A binder for this site has to cover exposed aromatic and aliphatic side chains while also accommodating the aspartates, histidine and backbone groups beside them, which are costly to bury without a partner. The target is a polymerase nucleotidyl transferase domain-containing protein from Chlamydiota, possibly just one domain of it.

Target: MLLKSASKILKQHKEELAEQGGRSLAIFGSVARNESTSKSDVDILIDFDSKRGVFAFVGLKSYLENLLDCNIDLVTKDALHPALKSKILCEAENVF

Starting nanobody: QVQLVESGGGLVQAGASLRLSCAASGSIDNYIIIFMGWYRQAPGKQRELVAAITVADDRPNYADSVKGRFTISRDRAKNMVYLQMNSLKPEDTAVYYCNFDAIYRARLSQSWGQGTQVTVSS

Computed backbone of the complex, before any changes:
Amino acid sequence: MLLKSASKILKQHKEELAEQGGRSLAIFGSVARNESTSKSDVDILIDFDSKRGVFAFVGLKSYLENLLDCNIDLVTKDALHPALKSKILCEAENVF
Amino acid sequence: QVQLVESGGGLVQAGASLRLSCAASGSIDNYIIIFMGWYRQAPGKQRELVAAITVADDRPNYADSVKGRFTISRDRAKNMVYLQMNSLKPEDTAVYYCNFDAIYRARLSQSWGQGTQVTVSS
Repeated sequence: MLLKSASKILKQHKEELAEQGGRSLAIFGSVARNESTSKSDVDILIDFDSKRGVFAFVGLKSYLENLLDCNIDLVTKDALHPALKSKILCEAENVF
Repeated sequence: QVQLVESGGGLVQAGASLRLSCAASGSIDNYIIIFMGWYRQAPGKQRELVAAITVADDRPNYADSVKGRFTISRDRAKNMVYLQMNSLKPEDTAVYYCNFDAIYRARLSQSWGQGTQVTVSS
């Protein structure tokens, strides 16, 4: 999936994503670097209200997988591996 | 790569119990695991989360449809996760999968095992 296509779809569904606890989101990884294939996961960095719990997080991940019709790696900033944090934040493309 | 193997399924009558097991192997030590979960998928339905343990505080969480009947637990030393299923109903019929939500090097694929079939006859 191309970065522009993913960004367009996600922007169009901003209100639904916000209702599910996604306050902001960015794309990183191979999609953000324009290195993706049809088999590539879409890596999403999300500002998610963790007080909503694990079921809400998994539900949001499932929503995104259905929306983009591909596998999603959904990651919060607090879950970023420290060794990769600077690289990911540098390459991330804000969607909203 | 992490490999997940589910076991313990079978054909049982309503009201019976089953205990599912999930073994994880491979390069799991290279992952920061956030939660461990049991999912199920009935024919023609989407896969749904049934129970999960949050790794930070070992807190179990359950779907409303299984609360009071199912219990998730884990053995940290053996990288095992269990699902005790009591008072089984025909509605619990599904393929059951375990999965771990883990993050390593910002690119982690959530790997699904083959699953284990649970069939509950009325």

Numbering is sequential along each chain, with no antibody scheme applied. Every structure and outcome here comes from a prediction model, not an assay. The starting nanobody has no reliably predicted binding mode.

## Design 1

F35->Y + L108->Y gives a poorer predicted binder than the start. These replacements put phenolic rings in CDR1 and CDR3, but neither version docks convincingly, so contacts cannot explain the difference.

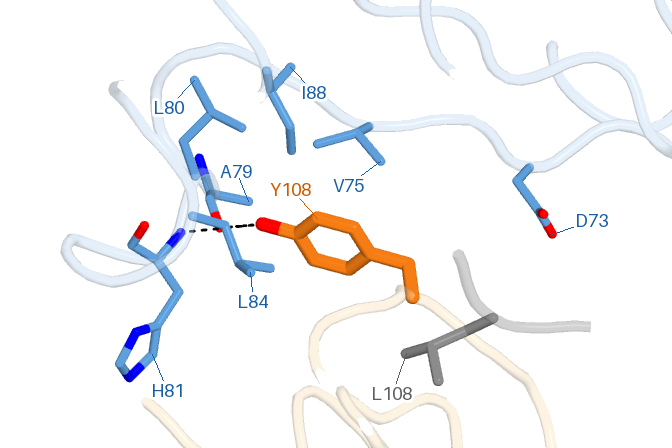
L108->Y near target D73, V75 and H81, with the old side chain gray, the new one orange and target residues blue. Here and below, any dashes link polar atoms that lie close in one sampled model; only those that persist from model to model count as bonds in the text.

## Design 2

With I32->G + D101->G + R105->G + L108->S, the modelled interface improves and a defined pose appears. Of the new residues, only G105 in CDR3 reaches the target, brushing H81 and L84. Trimming side chains may let the loops settle, though no single replacement can take the credit. This becomes the best design so far.

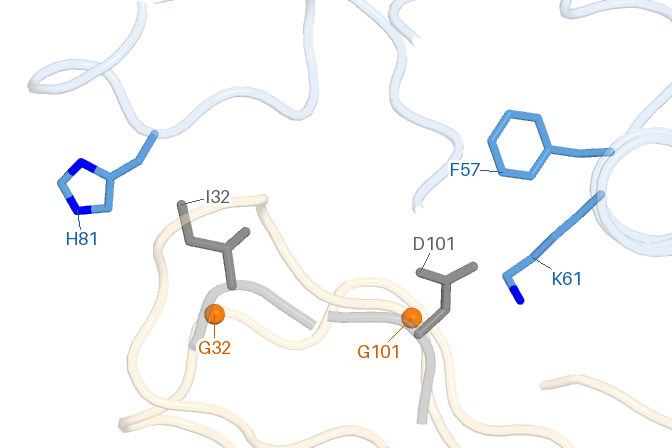
I32->G and D101->G, with target F57, K61 and H81.

## Design 3

I34->Q + I103->N + Y104->F + G105->R underperforms in silico. Binder Y104 had nestled among target F28, V75, L80, L84 and I88, with backbone hydrogen bonds to A79 and H81. The pose now shifts: F104 and R105 hold no lasting contact, and residue 103 moves from target H81 to F57. Losing that CDR3 anchorage is the likely cost.

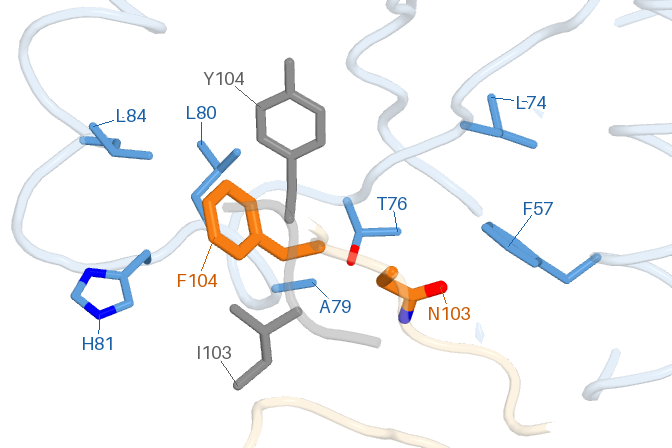
Y104->F and I103->N, with target F57, A79, H81 and L84.

## Design 4

The modelled interaction gets weaker with I34->N + G105->R. Binder I34 had grazed target A79, and G105 had lain near H81 and L84; now no dependable pose remains. Arginine may be hard to fit there, but the polar CDR1 replacement could also be responsible.

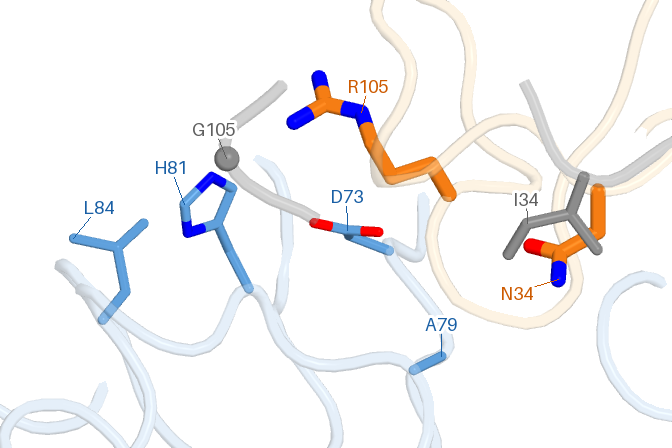
I34->N and G105->R, with target A79, H81 and L84.

## Design 5

F35->L + N61->D + I103->A + Y104->K is less likely to bind, by the model, and cannot be placed with confidence. It alters the binder's contacts with target V54 and V58 (from F35), F55 (from N61) and H81 (from I103). It also swaps Y104 for a charge in largely nonpolar surroundings, another plausible penalty.

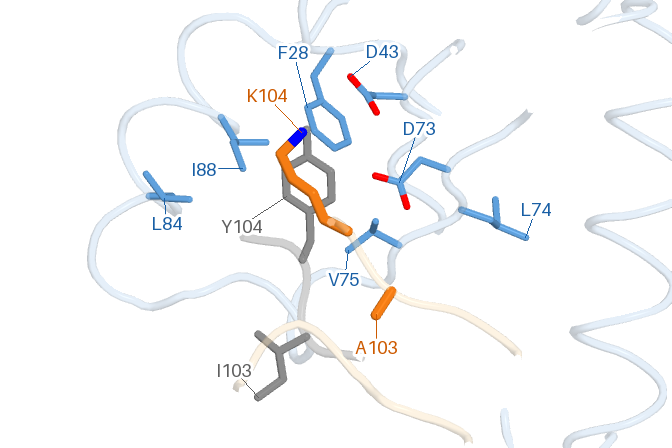
Y104->K and I103->A, with target F28, V75, L84 and I88.

## Design 6

Under F35->M + I103->V + Y104->A + A106->G, the modelled interface deteriorates sharply and the pose dissolves. The binder gives up the rings that met target V54 and V58 and the patch around L80, and shortens two residues near H81. Probably too little nonpolar surface is left.

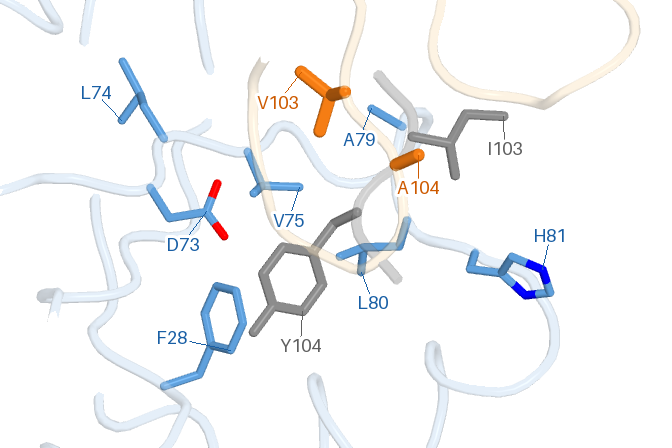
Y104->A and I103->V, with target F28, V75, L80 and H81.

## Design 7

F35->Q alone makes a much poorer predicted binder, with no settled pose. The CDR1 phenylalanine had rested against target V54 and V58, and a flexible polar amide is an ill match for two valines. This isolates F35 as important and suggests that its loss contributed in designs 5 and 6.

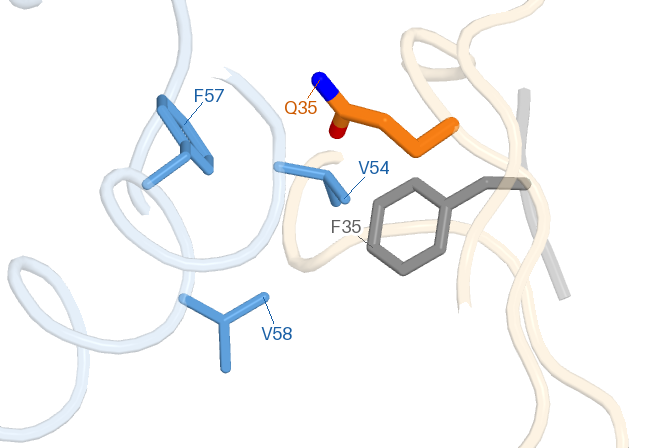
F35->Q, with target V54, F57 and V58.

## Design 8

G101->F makes the modelled interaction stronger. Where glycine touched nothing consistently, the CDR3 ring lies against target F57 and K61, presumably covering exposed hydrophobic surface. The pose shifts too: binder A52 gains target V54 and binder I103 gains V75 and A79, while Y104 lets go of F28, V75 and L80. F101 is carried forward.

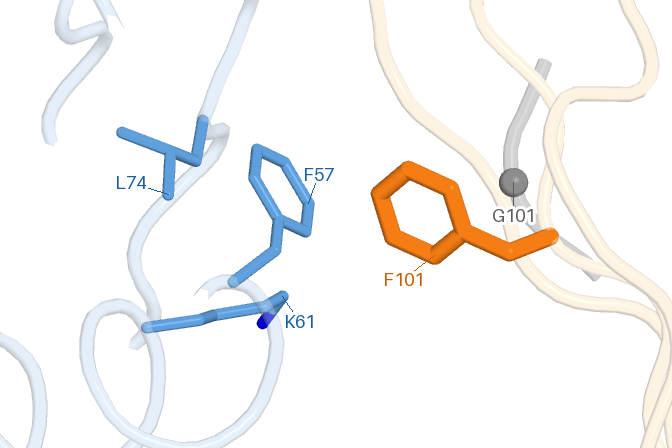
G101->F, with target F57, K61 and L74.

## Design 9

V55->A + F101->D + G105->R + S108->I is far less likely to bind, by the model, and has no credible pose. Binder V55 had no stable contact, but the others did. Aspartate replaces the ring against target F57, arginine replaces a glycine whose backbone bonded to H81, and isoleucine removes the hydroxyl that bonded to D73. Any of these could hurt.

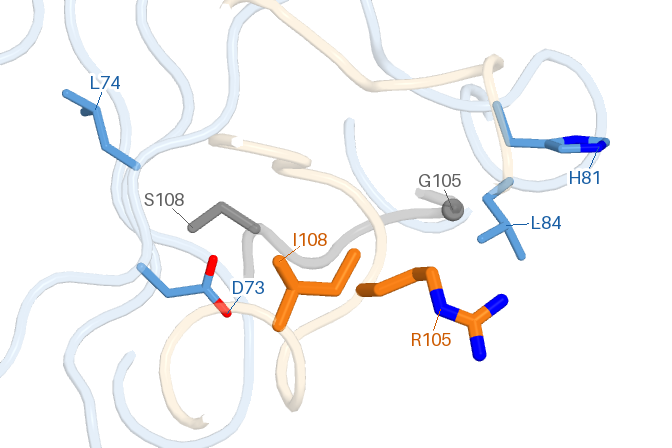
G105->R and S108->I laid onto the earlier design's pose, with target D73, L74, H81 and L84.

## Design 10

I34->V + R59->G + F101->L + R107->F underperforms badly in silico, leaving the docking uncertain. Binder R107 had formed salt bridges with target D41 and D73, which phenylalanine cannot do, and leucine offers F57 less flat surface than F101 did. Those look costlier than changing I34 or R59, which had little or no contact.

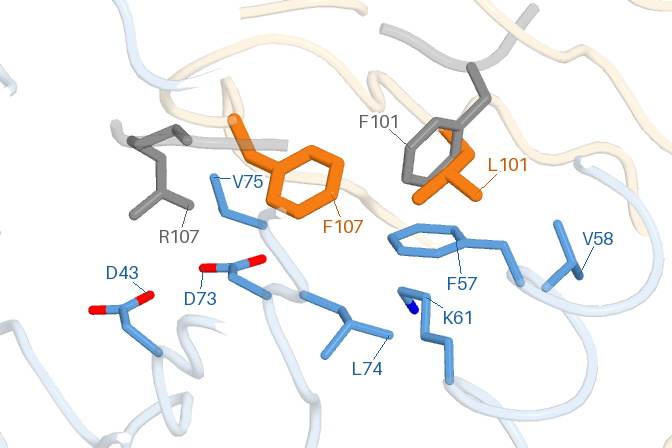
F101->L and R107->F, with target F57, K61 and D73.

## Design 11

I33->F yields a better predicted binder. The CDR1 isoleucine had no persistent partner, whereas the longer phenylalanine reaches target F57. Together with binder F101, it probably buries that ring more fully. F33 joins the best design so far.

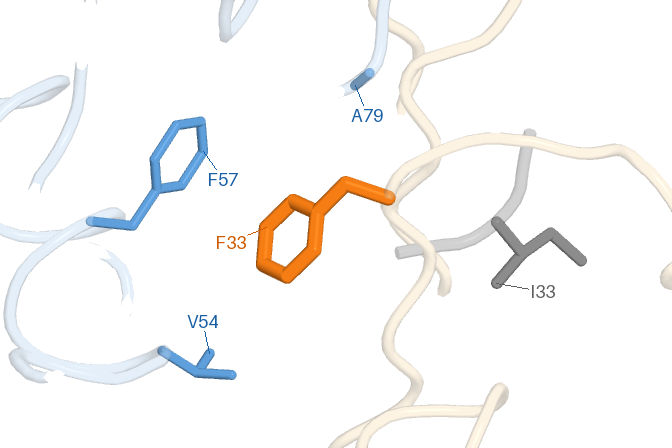
I33->F, with the old binder laid onto the new pose beside target V54, F57 and A79.

## Design 12

G32->D + N61->Q + I103->R + S108->T leaves the modelled interaction about the same, so it is not kept. Binder Q61 adds a hydrogen bond to the target V54 backbone, R107 gains salt bridges to D41 and D43, and T108 preserves the bonds to D73. However, residue 103 trades target F57 and V75 for H81, F101 loses K61, and G105 loses its bond to H81. Gains and losses appear to cancel.

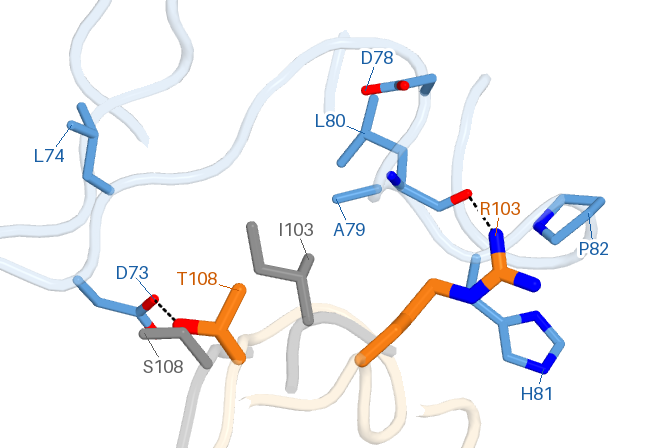
I103->R and S108->T, with target D73, A79 and H81.

## Design 13

The modelled interface improves with A102->G + Q110->E. Neither new CDR3 residue touches the target steadily, and Q110 had only skimmed target K61. Binder I103 picks up target T76 while F101 loses K61, which does not clearly explain the gain. Both replacements are retained.

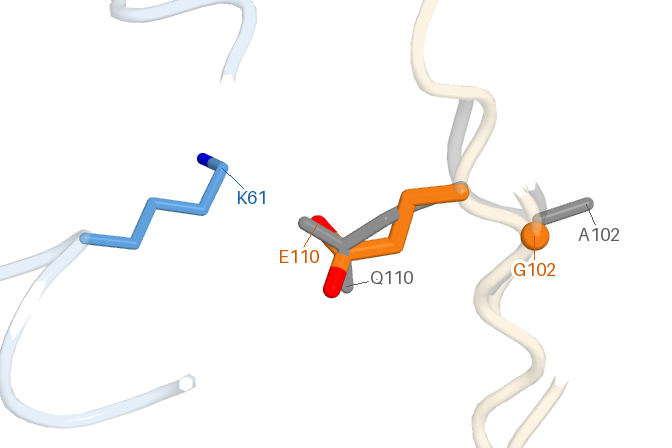
Q110->E and A102->G, with target K61.

## Design 14

With G105->I, the modelled interaction gets weaker. Isoleucine gains contact with target L84 but forfeits the glycine's backbone hydrogen bond to H81. Branching so close to the main chain may obstruct the geometry that bond needs.

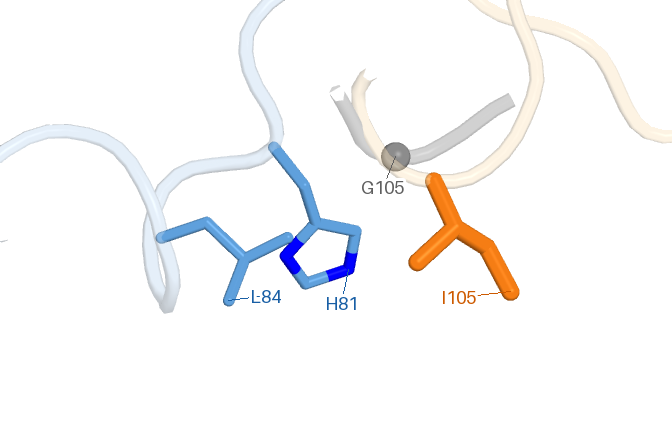
G105->I, with target H81 and L84.

## Design 15

F33->Y + R59->T + Y104->L + G105->L performs about as well in silico as the best design so far, which stands. Binder Y33 still meets target F57, and residue 59 loses only a faint touch on S50. Y104, central to the earlier pose, has no regular contact by now, and neither does L104. L105 leans on target H81 and L84 while keeping the backbone bond, suggesting that a side chain can fit here if that bond survives.

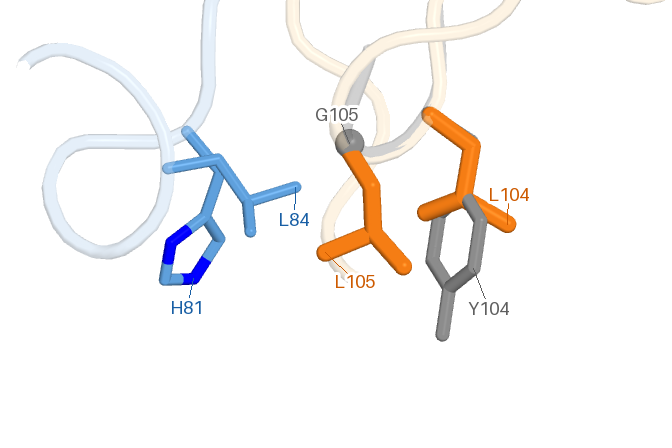
G105->L and Y104->L, with target H81 and L84.

## Design 16

G32->E + F33->Y + F35->L + S108->T is a far poorer predicted binder, lacking any trustworthy pose. Y33 and T108 were each tolerated in earlier combinations. Suspicion falls on losing binder F35, which spanned target V54, F57 and V58, although E32 might also be repelled by target D78.

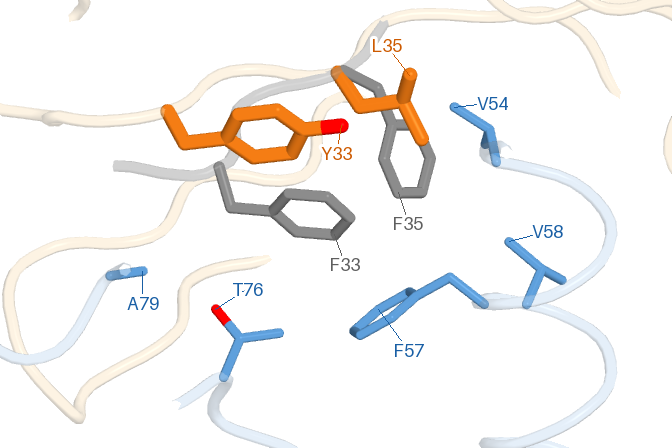
F35->L and F33->Y laid onto the earlier design's pose, with target V54, F57, V58 and T76.

## Design 17

G32->R + V55->I + R59->T + P60->T outperforms the best design so far in silico and is kept. Binder G32 had merely grazed target A79; arginine hydrogen bonds to the D78 backbone and lies along A79 and P82. Binder F33 also gains target T76, while N61 loses V54. The three new CDR2 residues make no sustained contact, so R32 is the likeliest contributor, though it is never tested alone.

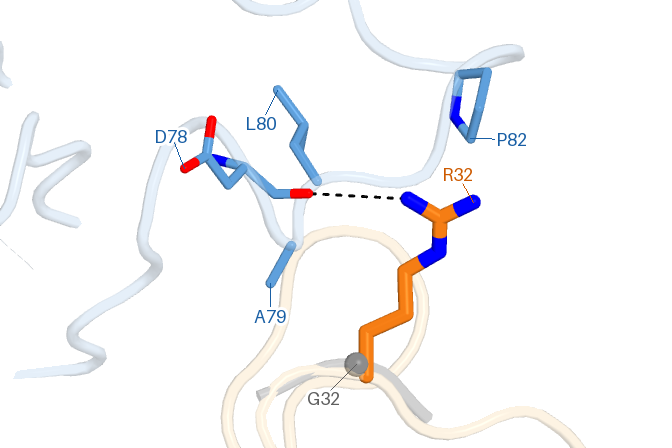
G32->R, with target D78, A79, L80 and P82.

## What this target wants

Design 17 is the overall best, a far better predicted binder than the start, with a confidently modelled interface. It accumulates the replacements from designs 2, 8, 11, 13 and 17.

Final nanobody: QVQLVESGGGLVQAGASLRLSCAASGSIDNYRFIFMGWYRQAPGKQRELVAAITIADDTTNYADSVKGRFTISRDRAKNMVYLQMNSLKPEDTAVYYCNFFGIYGARSSESWGQGTQVTVSS

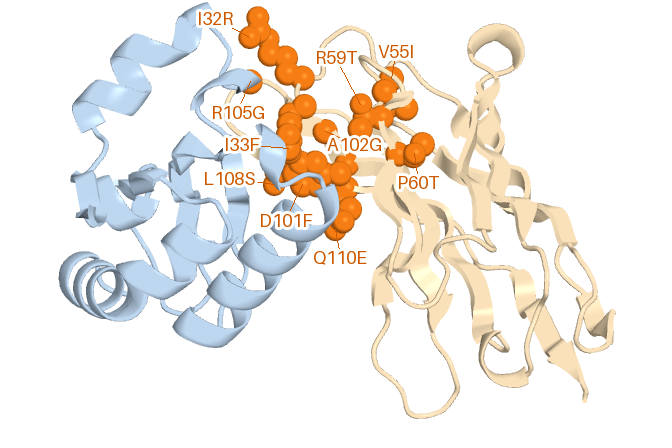
The whole final complex, target pale blue and binder pale orange, with side chains that differ from the start as orange spheres.

Above all, the predictions favor aromatic cover for the target's V54, F55, F57 and V58 helix. Binder F33, F35 and F101 converge on target F57, each supported by a single-replacement design. Binder A52 adds contact with target V54, and binder L49, N61 and A63 surround F55.

Beside that patch, the model prefers nonpolar I103 against target V75, T76 and A79, and places the small binder A106 against I88. The polar groups get specific partners: a hydroxyl at binder 108 for target D73, a backbone at 105 that can bond to H81, and arginine at 32 for the D78 backbone.

The predictions argue against replacing F35, putting isoleucine at 105, or giving up backbone hydrogen bonds for extra bulk. Arginine at 105 and nonaromatic replacements for F101 also fare badly, though they appear only alongside other changes.